The target is a DNA-binding MarR family transcriptional regulator from Pseudoxanthomonas.

Target sequence: MPLPPDTACTCFQLRRAARQASQLYDRALAAIGLSLNEYSILRRAQKGTRTLGELAEVCGMDRSTLTRNLRPLLARGLLREARGEDARQRLIQLTPKGERAIAQAIPLWQQAQAQMTALFGAGPMRRLNDDLDALHAALRPLREAA

Starting minibinder sequence: GALEEYLRLFKQNLEAYIEIFKQNPNLSPESREAILRMFIESQAYTLPIYIKLEIEEEEEEEEQ

Every structure and every statement about binding here comes from computation, and none from experiment.

The first design applies L53->F to the starting binder, which serves as the initial template. L53, in the binder's second helix, rests against target R100. The substitution is predicted to be harmless but brings no clear gain, so the template keeps leucine. The ring lies against target E99 as well as R100, and the extra contact appears to count for little in this setting.

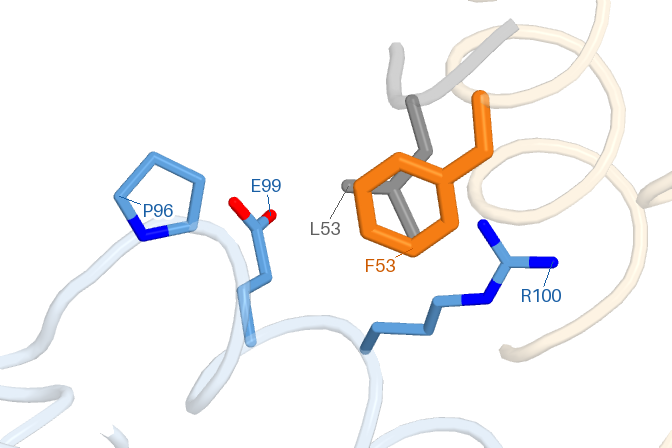
L53->F beside target P96, E99 and R100, with the old side chain in gray, the new one in orange and target residues in blue. Here and below, any dashes link polar atoms that lie close in one sampled model; the discussion ignores those that don't recur across predictions.

L53->K puts a positive charge where the leucine meets target R100. This design is far less likely to bind, by the model, and is dropped. No reliable bound arrangement emerges, so there are no new contacts to read. Lysine is probably repelled by the arginine, and it lacks the nonpolar bulk that leucine and phenylalanine both supply.

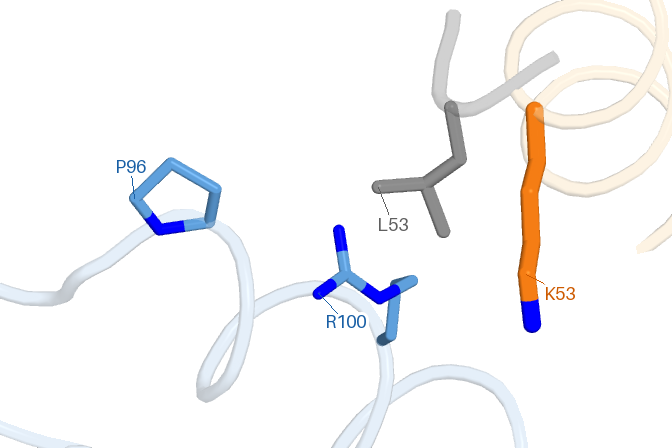
L53->K with target P96 and R100.

Y45->E replaces a second-helix tyrosine that lies against target I106. The design is predicted to bind better and becomes the template. The glutamate still touches I106 and adds a salt bridge to target R43, while binder T46 loses contact with target P107. The likely benefit is a negative charge within reach of an arginine that the tyrosine did not engage.

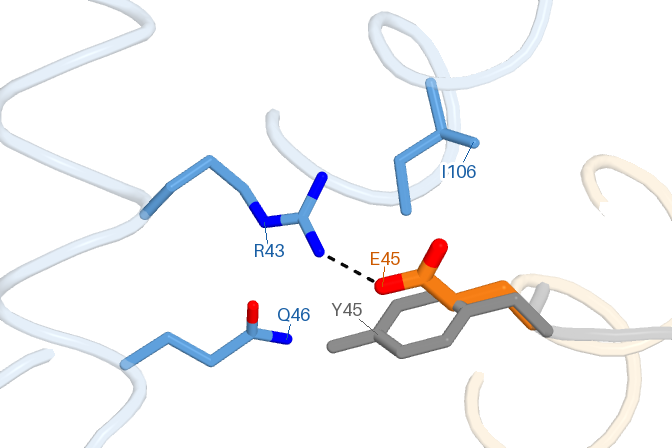
Y45->E with target R43, Q46 and I106.

L9->V + I49->M changes both binder helices. L9, in the first, touches target Q104, and I49, in the second, sits against target E99 and A103. The pair is predicted to stabilize the complex, and both substitutions enter the template. V9 only grazes target P107, whereas M49 keeps the old contacts and extends to target I102 and I106. The salt bridge from binder K52 to target E99 is lost. A long, flexible methionine plausibly suits this nonpolar patch, but neither substitution is tested alone, so the credit cannot be assigned.

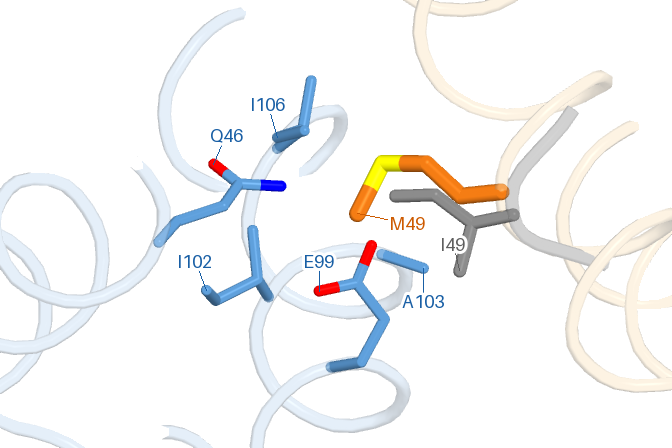
I49->M with target Q46, E99, I102, A103 and I106.

Y50->E exchanges the second-helix ring that covers target A103 for an acid. The predicted effect is strongly negative, and the tyrosine stays. E50 makes no lasting contact with the target. Binder I20 gains contact with target A114, but binder E5 loses its salt bridge to target R100 and its hydrogen bond to Q104, and binder N13 leaves target P107. An alanine's methyl group offers nothing to a carboxylate, and removing the ring seems to unsettle the neighboring interface too.

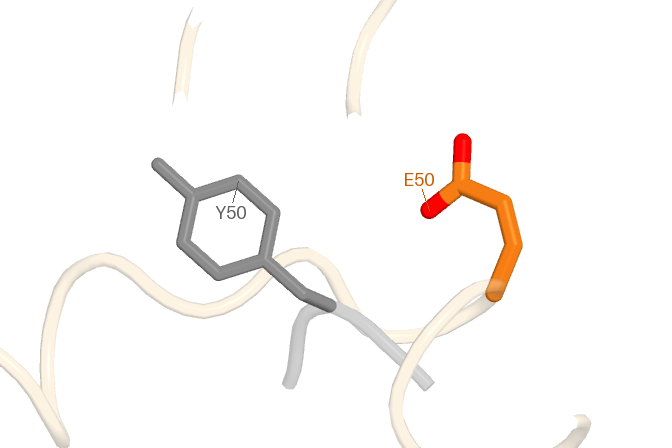
Y50->E with the old binder laid onto the new pose and no target residue near enough to draw.

T46->V swaps a hydroxyl for a methyl on a second-helix residue that touches target A103 and I106. Predicted binding is about the same, and the template is unchanged. Valine keeps those contacts and also reaches target P107. The two side chains have nearly the same shape, which may matter more here than polarity.

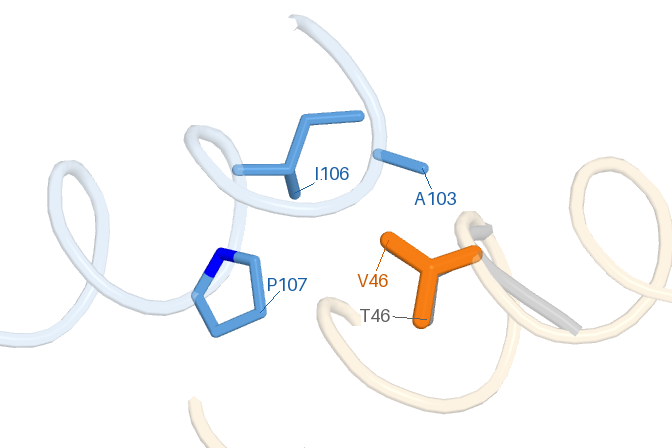
T46->V with target A103, I106 and P107.

A16->V enlarges a first-helix residue that sits against target Q111. It is predicted to be harmless, with no advantage that would displace the alanine. V16 touches the same glutamine, while binder Y17 stops doing so. Farther away, binder K52 regains its salt bridge to target E99, and binder E56 comes close to that same acid. The site seems to have room for valine without offering it a new partner.

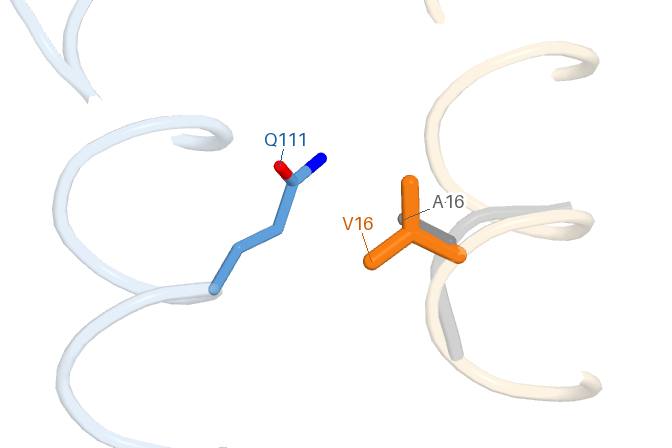
A16->V with target Q111.

In Y17->M + E45->Q, the first-helix tyrosine being replaced lies across target Q111 and A114, and the glutamate pairs with target R43 and touches I106. The design is predicted to bind worse, and neither substitution is kept. M17 has no steady hold on the target. Q45 still touches I106, but a hydrogen bond to R43 replaces the salt bridge. Binder I20 gains contact with target A114 and binder K52 pairs with target E99, which evidently does not compensate. The missing ring, the missing charge or both could be responsible.

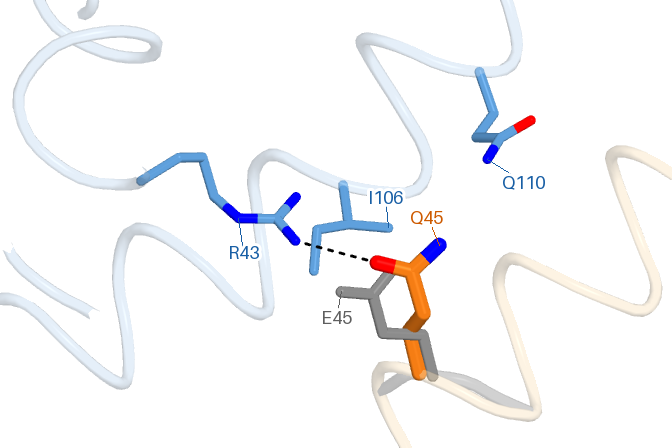
E45->Q with target R43, I106 and Q110.

E41->S shortens a second-helix residue that only brushes target Q110. The predicted effect is neutral, so the template retains glutamate. Serine makes no persistent target contact, which suggests that the original touch contributes little.

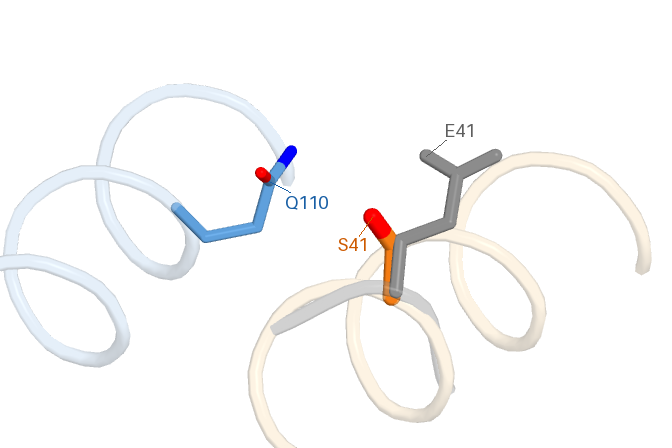
E41->S with target Q110.

N13->L alters a first-helix asparagine that rests on target P107 and hydrogen-bonds to Q111. The substitution is predicted to destabilize the complex severely and is discarded. Leucine is similar in size and still meets P107, but its side chain cannot make the hydrogen bond. Binder M49 also leaves target E99, while binder K52 pairs with that acid and E56 approaches it. The lost bond is the likeliest cause, since a nonpolar group now occupies the place of the glutamine's polar partner.

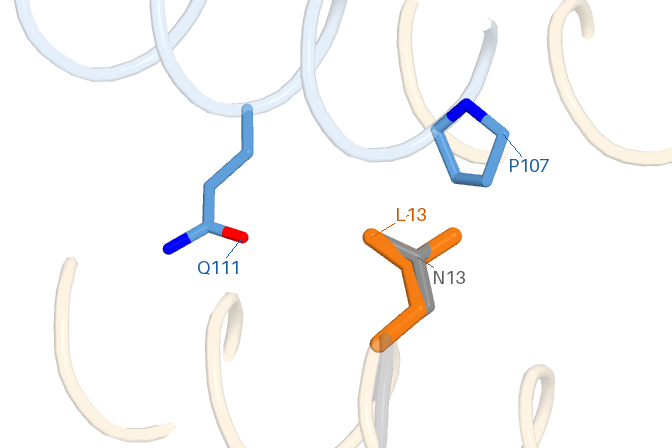
N13->L with target P107 and Q111.

L53->F is next applied to a template that carries V9, E45 and M49, with the leucine still against target R100. The design is more likely to bind, by the model, and becomes the new template. F53 touches target E99 and R100, as it did earlier, and now reaches A103 as well. Binder I20 gains contact with target A114 and binder K52 pairs with target E99, although binder E56 also sits near that like charge. Binder E5 loses its bonds to target R100 and Q104, and binder M49 leaves E99. The intervening substitutions, perhaps M49 one helical turn away, may let the ring settle more fully onto the target. A substitution that is neutral in one background can thus be worth retesting in another.

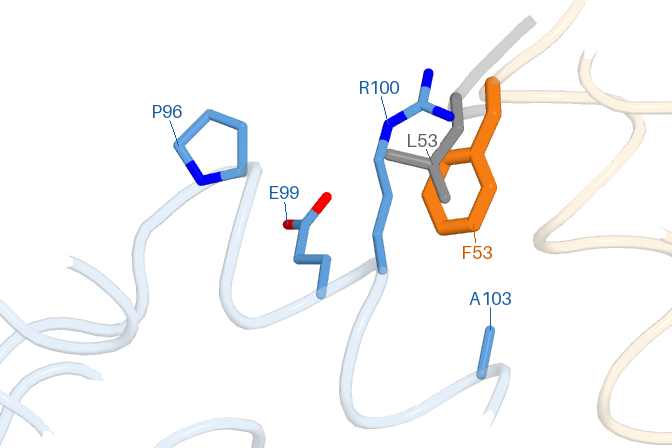
L53->F with target P96, E99, R100 and A103.

Y50->E is repeated with F53 in place, the tyrosine again covering target A103. It is predicted to be very harmful, and the template stands. This time the model finds no dependable placement for the binder. Although F53 also touches A103 in the template, it apparently cannot make up for an acid in place of the tyrosine.

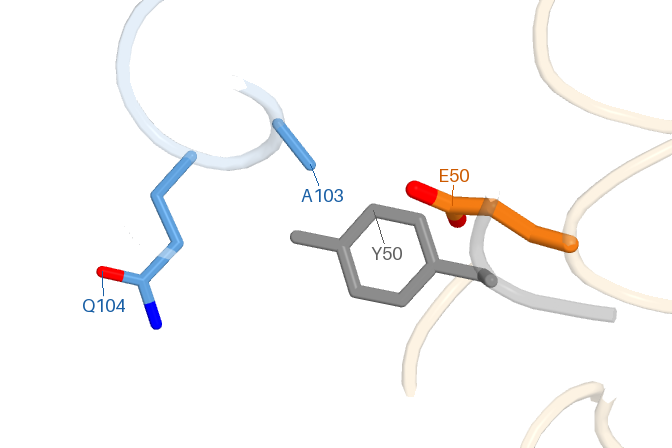
Y50->E with target A103 and Q104.

E58->K reverses a charge toward the end of the second helix, at a residue with no stable target contact. The design is about as likely to bind as the template, by the model, and is not adopted. The lysine also stays clear of the target, which probably explains the tolerance. Binder E5 recovers its hydrogen bond to target Q104, with no evident benefit.

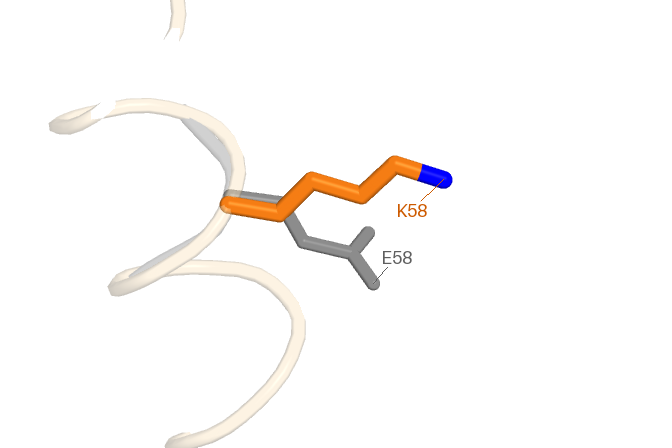
E58->K, with no target residue close enough to be drawn.

T46->V is tried on the F53 template, where the threonine still touches target A103 and I106. The predicted effect is neutral, and threonine remains. Valine again adds contact with target P107, so in both backgrounds an additional contact fails to translate into better predicted binding.

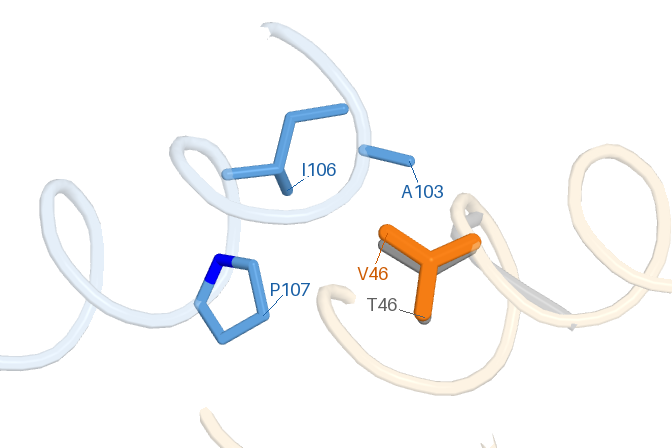
T46->V in the F53 background, with target A103, I106 and P107.

K11->E reverses the charge of a first-helix residue that does not consistently touch the target. The substitution is predicted to be harmless, but it offers no gain and is left out. E11 finds no target partner either, presumably because the position lies off the binding face. The hydrogen bond from binder E5 to target Q104 reappears here too.

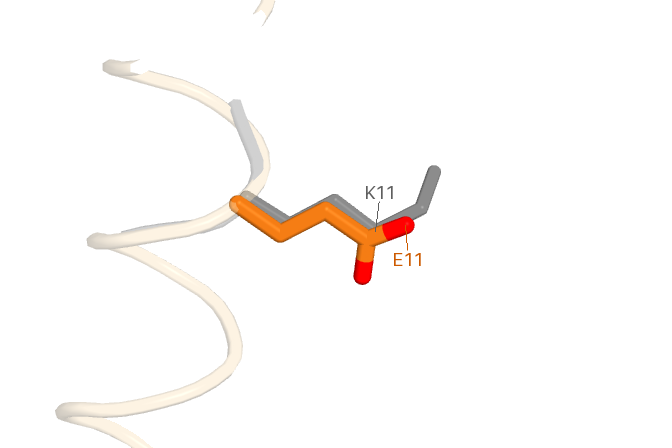
K11->E, with no target residue within drawing range.

Q12->N trims a methylene from a first-helix residue that skims target Q111. The design is predicted to bind about equally well, and the template keeps glutamine. Asparagine makes the same faint contact, as expected for a conservative change at the rim of the interface.

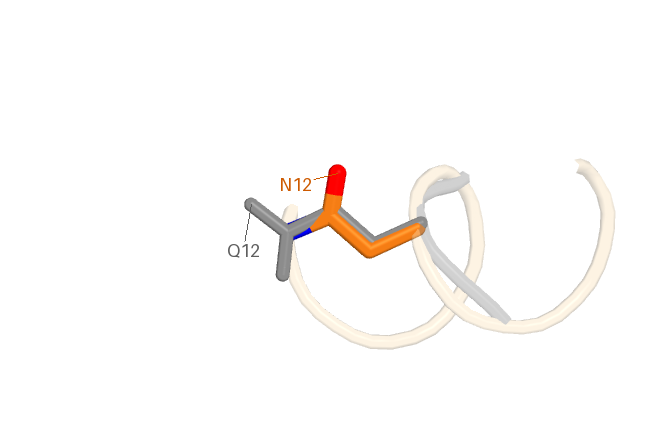
Q12->N, with no target residue near enough to show.

K11->E + T46->V combines a change at a lysine without steady target contacts with one at the threonine on target A103 and I106. The pair is predicted neither to stabilize nor to destabilize the complex appreciably, and the template stays as it is. E11 remains away from the target, and V46 again extends to target P107. The two substitutions appear as neutral together as they are apart.

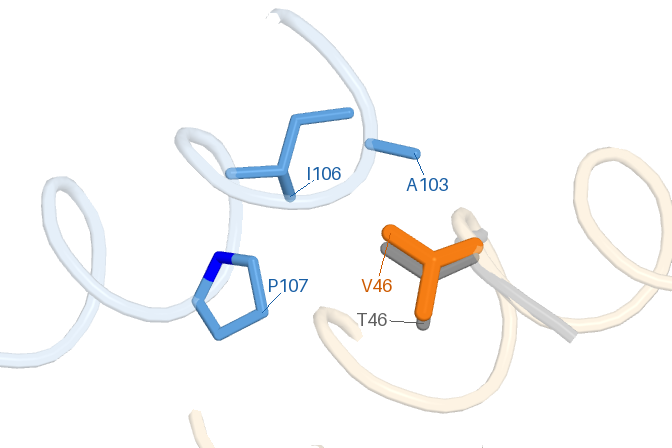
T46->V in the design that also carries K11->E, with target A103, I106 and P107.

The best design overall is the starting binder with L9->V + Y45->E + I49->M + L53->F. It is predicted to bind far better than the start, and the model is confident in its interface.

Final sequence: GALEEYLRVFKQNLEAYIEIFKQNPNLSPESREAILRMFIESQAETLPMYIKFEIEEEEEEEEQ

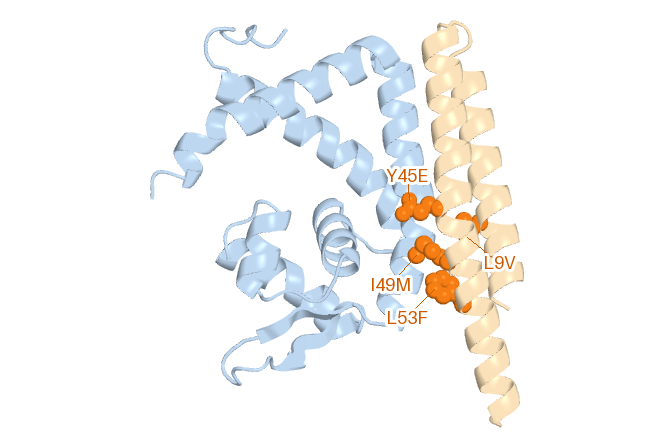
The whole final complex, with the target in pale blue, the binder in pale orange and the side chains that differ from the start as orange spheres.

The predictions favor a binder that lays two helices along the target stretch from E99 to R126, covering its nonpolar patches and pairing with the polar groups beside them. Around target A103 they favor large, uncharged side chains: tyrosine at binder position 50 and, with the other retained substitutions present, phenylalanine at 53. Methionine at 49 covers target I102 and A103, though its benefit is not separated from that of V9. Binder position 45 suits an acid that can reach target R43, and position 13 a hydrogen-bonding partner for target Q111, such as asparagine. Y17 is best retained, although its replacement is tested only together with E45->Q.

The rest of the modelled interface is not varied. Binder I20, N24, L27, I35, M38 and S42 cover the target from Q110 to A118, and S31 hydrogen-bonds to the backbone of target A122. Binder E30, K52 and E57 form salt bridges with target R126, E99 and R100, respectively.

Binder positions 11, 12, 16, 41, 46 and 58 accept the substitutions tried, with no predicted gain. The predictions most strongly disfavor an acid at binder position 50, a lysine at 53 beside target R100, and a leucine at 13 that removes the hydrogen bond to target Q111.